# Mutating an antibody Fv against a bacterial nucleotidyltransferase

The target is a bacterial nucleotidyltransferase.

Target sequence: MDQESVRDIVRRFARALRDRGIEPERMVLYGSQARGDATEASDIDVLVVSPGFAGKSYWERIDVLSEAIYAVYAPLEAVAMTPEEWRTNDSLLGDCIREGETVLEV

Starting Fv, numbered sequentially along each chain: VH: EVQLVESGAEVKKPGASVKVSCKASGYNFTVSGITWVRQAPGQGLEWMGWIKSGFGDTNYAQRLQGRVTMTTDTSTSTAYMELRSLRSDDTAVYYCARAKGLSLSGRGTWFDPWGQGTLVTVSS VL: DIQMTQSPSSLSASVGDRVTITCRASQSISNYLNWYQQKPGKAPKLLISAAKYLRSGVPSRFSGSGSGTDFTLTISSLQPDDFATYYCQQSFSAPWTFGQGTKLEIK

All structures and binding outcomes below are computed predictions, not measurements.

## Variant 1

Do VH S32D and VH F55V cost the starting design anything in predicted binding?

Yes, a great deal, so the starting design remains the incumbent, the best so far. Ser32 in CDR-H1 grazes target Tyr70, and Phe55 in CDR-H2 packs against target Tyr73. The variant has no reliable pose, but losing an aromatic ring and adding a charge could each hurt on this tyrosine-rich surface.

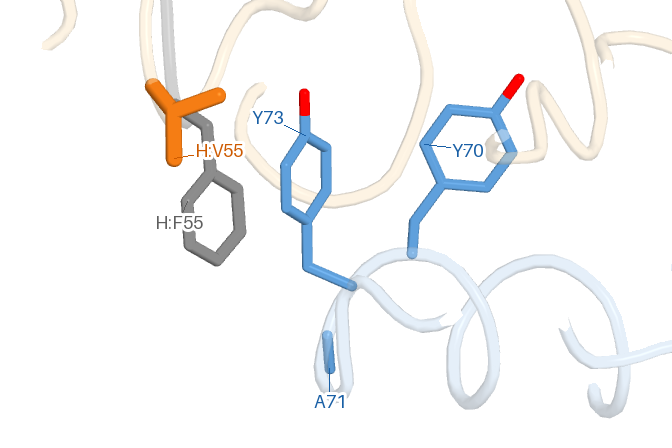
VH F55V, overlaid on the earlier pose near target Tyr70, Ala71 and Tyr73, with the old side chain gray, the new one orange and target residues blue. These views use one predicted model apiece and draw its polar contacts as dashes; a bond that most other predictions lack is treated as absent in the text.

## Variant 2

Are VH L104P and VL R55N predicted to be deleterious?

Yes, and both are dropped. Leu104 in CDR-H3 lies against target Ile69, Tyr70, Tyr73 and Ala74, while Arg55 in CDR-L2 rests on target Trp59. No trustworthy pose emerges. Proline may distort the loop, and asparagine offers less surface to the tryptophan.

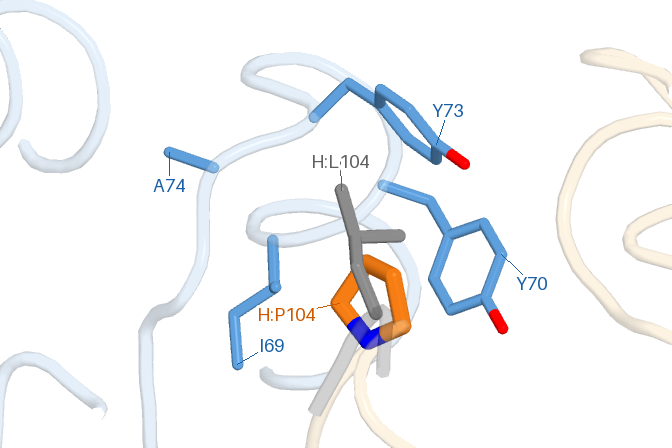
VH L104P beside target Ile69, Tyr70, Tyr73 and Ala74.

## Variant 3

How would you characterise the outcome of VH L104I with VH S105V?

Predicted binding is essentially unchanged, and the incumbent stays. In CDR-H3, isoleucine keeps all four of leucine's partners, and valine only brushes target Asp43, as serine does. VH Lys100 loses its packing on target Ser66. The hydrophobic patch apparently accepts either isomer.

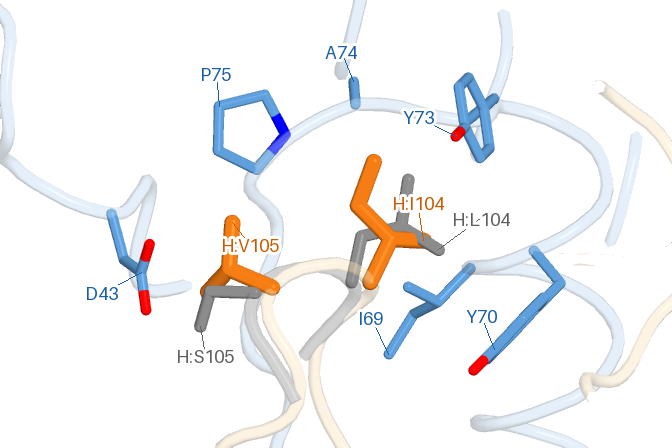
VH L104I and S105V near target Asp43, Ile69, Tyr70, Tyr73 and Ala74.

## Variant 4

Are VH K100Y and VL Y53W tolerated without loss of predicted affinity?

No, affinity is predicted to fall, and neither is kept. Lys100 in CDR-H3 forms salt bridges with target Asp63 and Glu67, which tyrosine cannot do. VL Tyr53 in CDR-L2 packs on target Tyr58 and Trp59, where tryptophan may be too bulky. With the pose uncertain, both explanations are tentative.

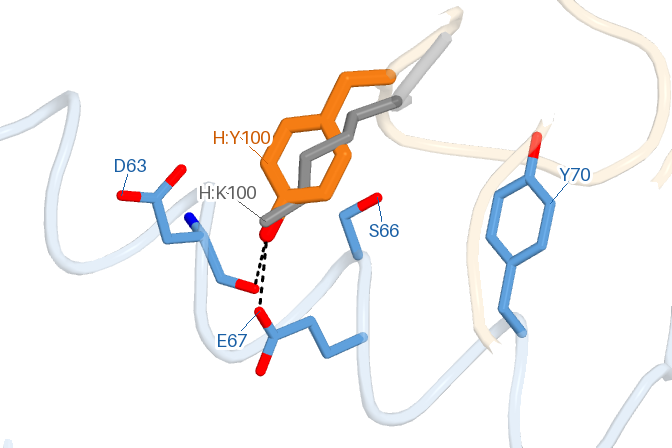
VH K100Y near target Asp63, Ser66, Glu67 and Tyr70.

## Variant 5

Would you expect VH V31M and VH S53A to help the Fv engage the target?

Yes, they should help, and this variant becomes the incumbent. In CDR-H1, Met31 retains valine's contacts with target Glu67 and Ala71 and also reaches Tyr70. In CDR-H2, Ser53 has no stable contact, whereas Ala53 hydrogen-bonds to target Tyr70 through its backbone.

VH Ser32 gains a backbone bond to that tyrosine too, and VH Phe55 now packs on it. Enclosing the ring seems to outweigh the packing that CDR-H3 loses on target Ser66 and Ile69.

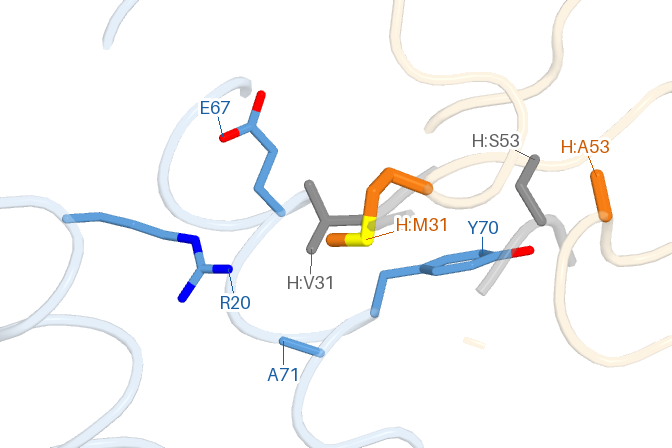
VH V31M and S53A with target Arg20, Glu67, Tyr70 and Ala71.

## Variant 6

Do VH F55Y and VL S56Y cost anything in modelled binding?

No, they gain binding in the model, giving a new incumbent. VH Tyr55 still packs on target Tyr70 and Tyr73, and its added hydroxyl allows hydrogen bonds to the backbone of Tyr70 and Ala71. In CDR-L2, Tyr56 packs on target Trp59, which serine hardly reaches. Either gain could offset the contacts lost between VH Met31 and target Glu67 and between VH Leu104 and target Tyr70.

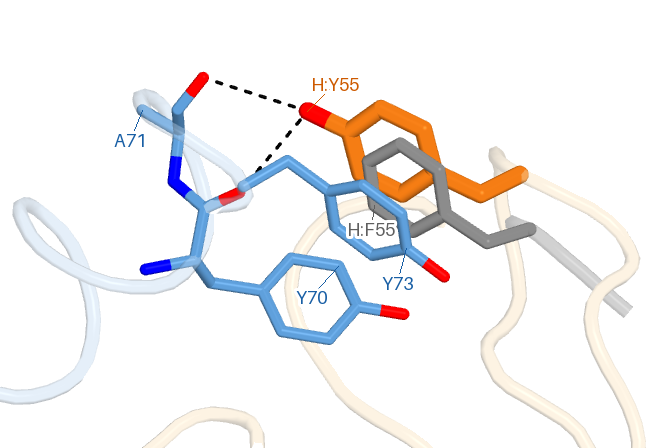
VH F55Y with target Tyr70, Ala71 and Tyr73.

## Variant 7

Is VH Y55H with VH L104I expected to be deleterious?

No, the pair is predicted to be neutral, and the incumbent stands. His55 keeps the ring packing but loses tyrosine's backbone hydrogen bonds. Ile104 retains target Tyr73 and trades Ala74 for Ile69 and Tyr70. The changes may cancel, or those bonds may contribute little.

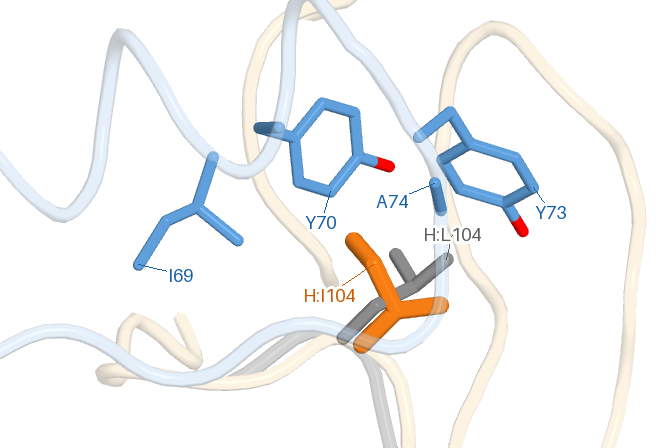
VH L104I against target Ile69, Tyr70, Tyr73 and Ala74.

## Variant 8

How does predicted binding respond to VH M31I and VH K100R?

It is impaired, and both are discarded. Ile31 gives up methionine's packing on target Tyr70 and Ala71 and touches Glu67 instead. Lys100 now pairs only with target Asp63, whereas Arg100 bridges Asp63 and Glu67 and bonds to the Asp63 backbone. The richer polar network does not rescue the variant, perhaps because contact with Tyr70 from CDR-H1 matters more.

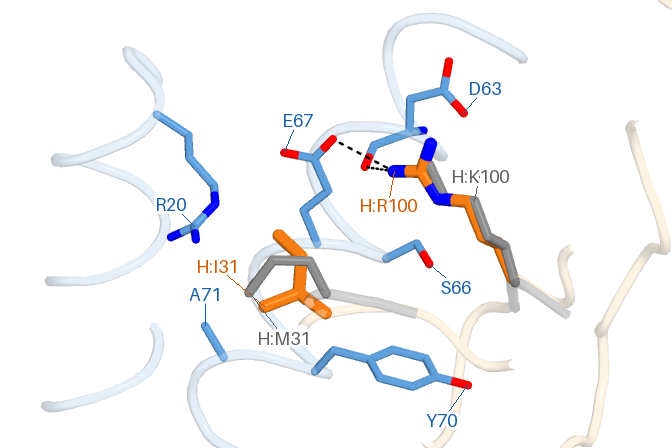
VH K100R and M31I near target Asp63, Glu67, Tyr70 and Ala71.

## Variant 9

Can VH A53L and VL Y53N be tolerated without a predicted loss of affinity?

No, the predicted loss is large, so the incumbent holds. VH Leu53 keeps alanine's backbone bond to target Tyr70, and its extra bulk adds no contact. VL Asn53 keeps target Tyr58 but loses Trp59. Removing an aromatic partner from that tryptophan is one plausible cause, and crowding in CDR-H2 is another.

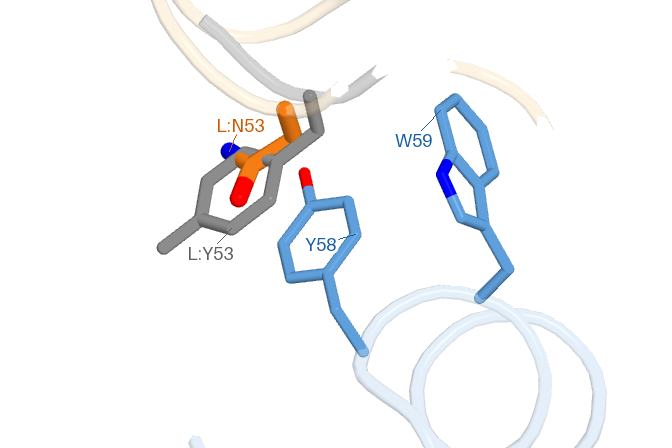
VL Y53N beside target Tyr58 and Trp59.

## Variant 10

Should VH K52F and VH D57E help engagement?

No, they should hinder it severely, and neither is retained. In CDR-H2, Lys52 lies along target Tyr70 and Tyr73, and Asp57 both packs on and hydrogen-bonds to Tyr73. The variant cannot be placed with confidence. A rigid ring and a longer acid may disrupt a close fit around these tyrosines.

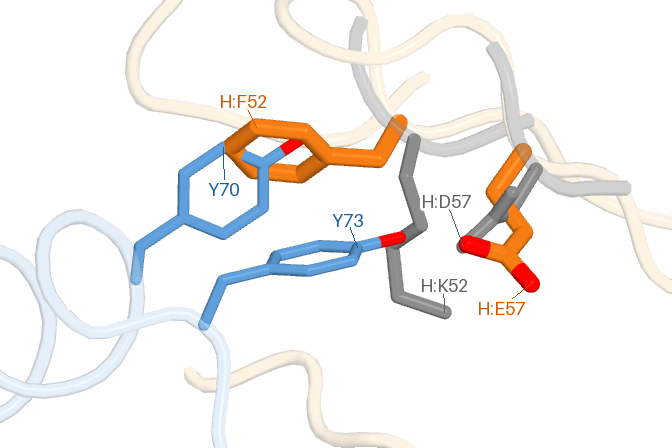
VH K52F and D57E, overlaid on the earlier pose near target Tyr70 and Tyr73.

## Variant 11

Is there a predicted binding cost to VH M31Y and VL R55N?

Yes, binding weakens in the model, and the incumbent remains. VH Tyr31 adds target Glu67 to methionine's contacts, and VL Asn55, like arginine, packs on target Trp59. However, VH Ser32 and Ala53 lose their backbone bonds to target Tyr70, and VH Tyr55 stops packing on it. The larger ring may displace its neighbours, though VL R55N also appears in the weaker variant 2.

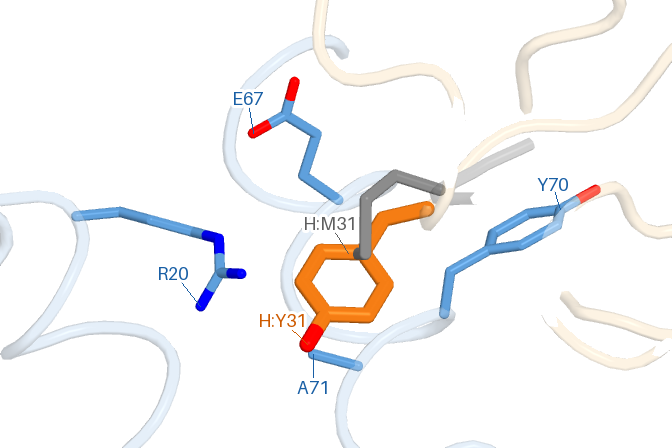
VH M31Y with target Arg20, Glu67, Tyr70 and Ala71.

## Variant 12

Are VH T30I and VL Y53L deleterious in the model?

Yes, strongly, and both are set aside. Thr30 in CDR-H1 only skims target Tyr70, while VL Tyr53 engages target Tyr58 and Trp59. There is no dependable pose, but this is another loss accompanying replacement of VL Tyr53, which suggests that leucine cannot stand in for it.

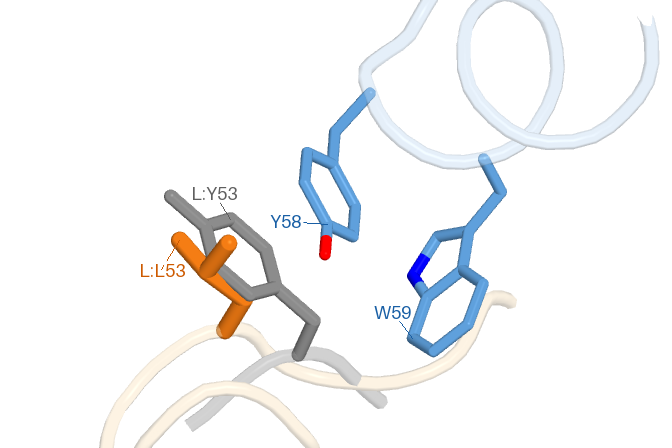
VL Y53L near target Tyr58 and Trp59.

## Variant 13

How would you describe the outcome of VH G33Q with VL Y32Q?

Computed binding is about the same, so the incumbent is kept. Gln33 in CDR-H1 makes only glancing contact with target Tyr70, as glycine does. In CDR-L1, Gln32 loses tyrosine's hydrogen bond to target Glu77. That bond looks dispensable, perhaps because water can satisfy the carboxylate instead.

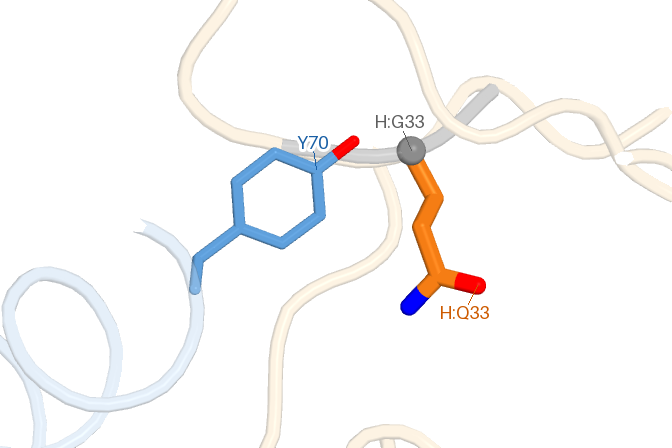
VH G33Q near target Tyr70.

## Variant 14

Is predicted affinity preserved with VH W110N and VL Y32H?

Yes, it is roughly unchanged, and the incumbent stays. In CDR-H3, Asn110 gives up most of tryptophan's packing on target Trp59 and Ile62, and VL His32 loses the bond to target Glu77. Meanwhile, VH Leu102 and Leu104 form backbone-to-backbone hydrogen bonds with target Ala78 and Leu76, respectively. This strand-like pairing may compensate.

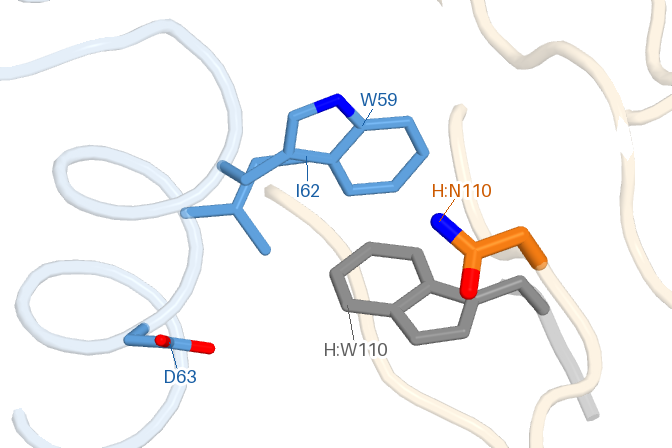
VH W110N near target Trp59, Ile62 and Asp63.

## Variant 15

Would you expect VH S32W and VL Y53F to aid engagement?

No, they should hinder it greatly, and both are dropped. VH Trp32 packs on target Ser66, Glu67 and Tyr70, but the backbone bonds from VH positions 32 and 53 to Tyr70 vanish, as does VH Tyr55's packing on it. VL Phe53 keeps both of tyrosine's partners. Crowding around target Tyr70 seems likely, although the missing VL hydroxyl may also matter.

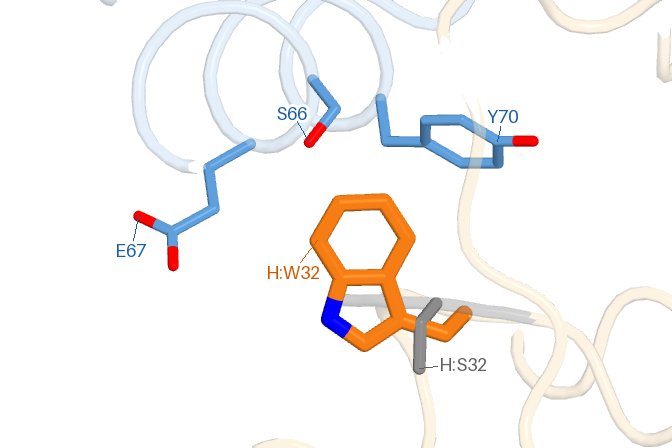
VH S32W against target Ser66, Glu67 and Tyr70.

## Variant 16

Do VH D57Q and VH S105G cost any predicted binding?

No, it holds about level, and the incumbent continues. Gln57 keeps the hydrogen bond to target Tyr73 without aspartate's packing, and Gly105 loses only a faint contact with target Asp43. Position 57 apparently needs no negative charge and accepts a longer side chain, which casts more suspicion on VH K52F in variant 10.

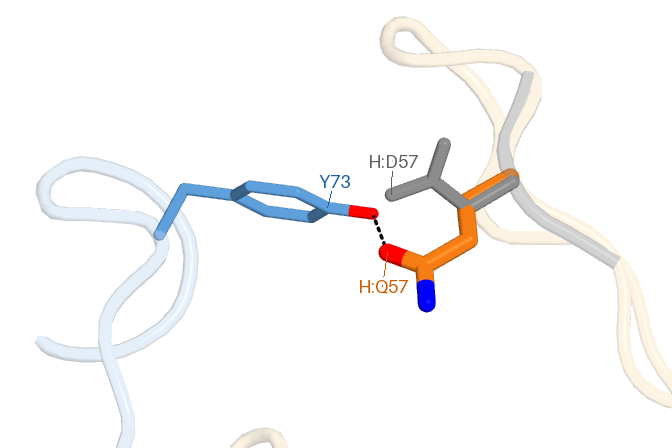
VH D57Q beside target Tyr73.

## Variant 17

Are VH G101Y and VL S49N predicted to be deleterious?

No, they are predicted to be advantageous, and the variant becomes the incumbent. In CDR-H3, Tyr101 preserves glycine's backbone bond to target Ser66 and adds packing on Tyr70. In the VL framework, Asn49 keeps serine's contact with target Trp59 and adds a hydrogen bond to Tyr58.

VH Leu102 shifts from target Ile62 to Ser66, VH Lys100 loses its salt bridge, and VL Tyr32 loses its bond to target Glu77. The new contacts with the target's aromatic residues seem to be worth more.

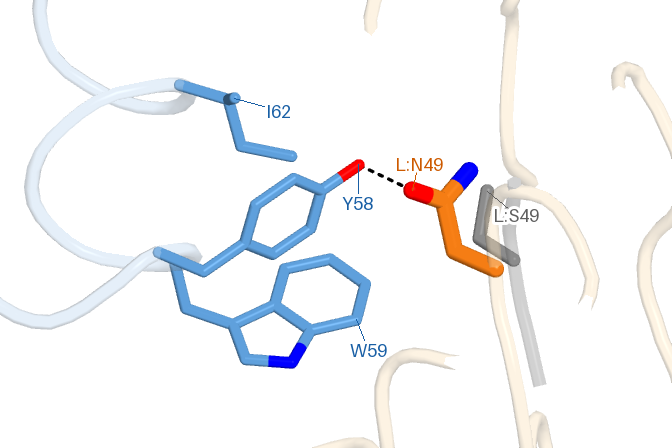
VL S49N with target Tyr58, Trp59 and Ile62.

## Variant 18

What is the binding outcome of VH A53R with VH R107H?

Predicted binding is greatly impaired, and neither is kept. Arg53 packs on target Tyr70 and Tyr73 but loses alanine's backbone bond. VH Lys52 loses both tyrosines, and VH Tyr55 its bond to the Tyr70 backbone. In CDR-H3, His107 packs on target Glu77, which arginine scarcely touches, and nearby serines gain bonds to target Asp43. These gains probably cannot repay the disturbance of CDR-H2.

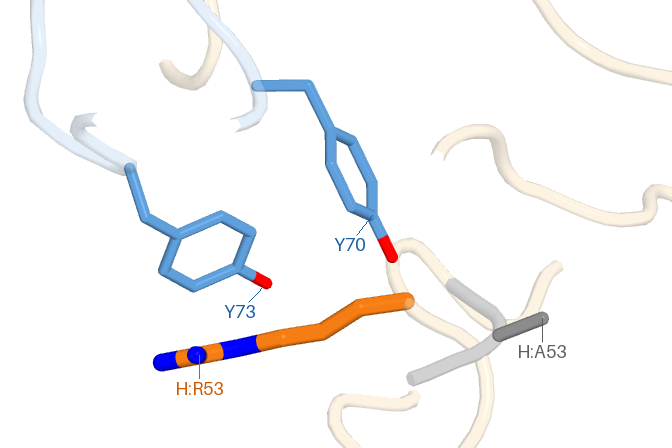
VH A53R against target Tyr70 and Tyr73.

## The best design and what the target favors

Variant 17 is the best overall, with a confidently modelled interface and far better predicted binding than the start. It carries VH V31M, S53A, F55Y and G101Y, and VL S49N and S56Y.

Final sequence: VH: EVQLVESGAEVKKPGASVKVSCKASGYNFTMSGITWVRQAPGQGLEWMGWIKAGYGDTNYAQRLQGRVTMTTDTSTSTAYMELRSLRSDDTAVYYCARAKYLSLSGRGTWFDPWGQGTLVTVSS VL: DIQMTQSPSSLSASVGDRVTITCRASQSISNYLNWYQQKPGKAPKLLINAAKYLRYGVPSRFSGSGSGTDFTLTISSLQPDDFATYYCQQSFSAPWTFGQGTKLEIK

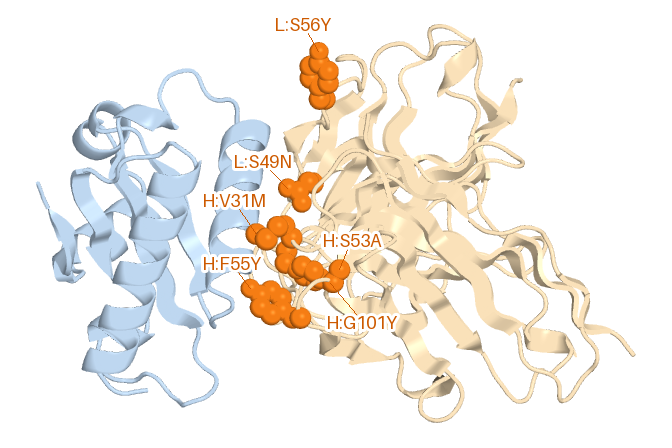
The final complex, with the target pale blue, the binder pale orange and side chains that differ from the start as orange spheres.

The predictions favor a binder that grips two aromatic patches, though paired mutations leave individual contributions uncertain. Around target Tyr70 and Tyr73, they favor flexible methionine at VH 31, tyrosines at VH 55 and 101, lysine at VH 52, a hydrogen-bonding side chain at VH 57, and leucine or isoleucine at VH 104. Small residues at VH 32 and 53 appear to let the backbone reach Tyr70.

Around target Tyr58 and Trp59, they favor asparagine at VL 49, tyrosine at VL 53 and arginine at VL 55, with the backbone of VL Leu54 bonding to Trp59. VH Trp110 packs here too but appears replaceable.

The predictions argue against bulk at VH 32 or 53, proline at VH 104 and replacement of VL Tyr53. Extra contacts with the target's acidic residues bring no evident predicted benefit when the fit around Tyr70 is disturbed.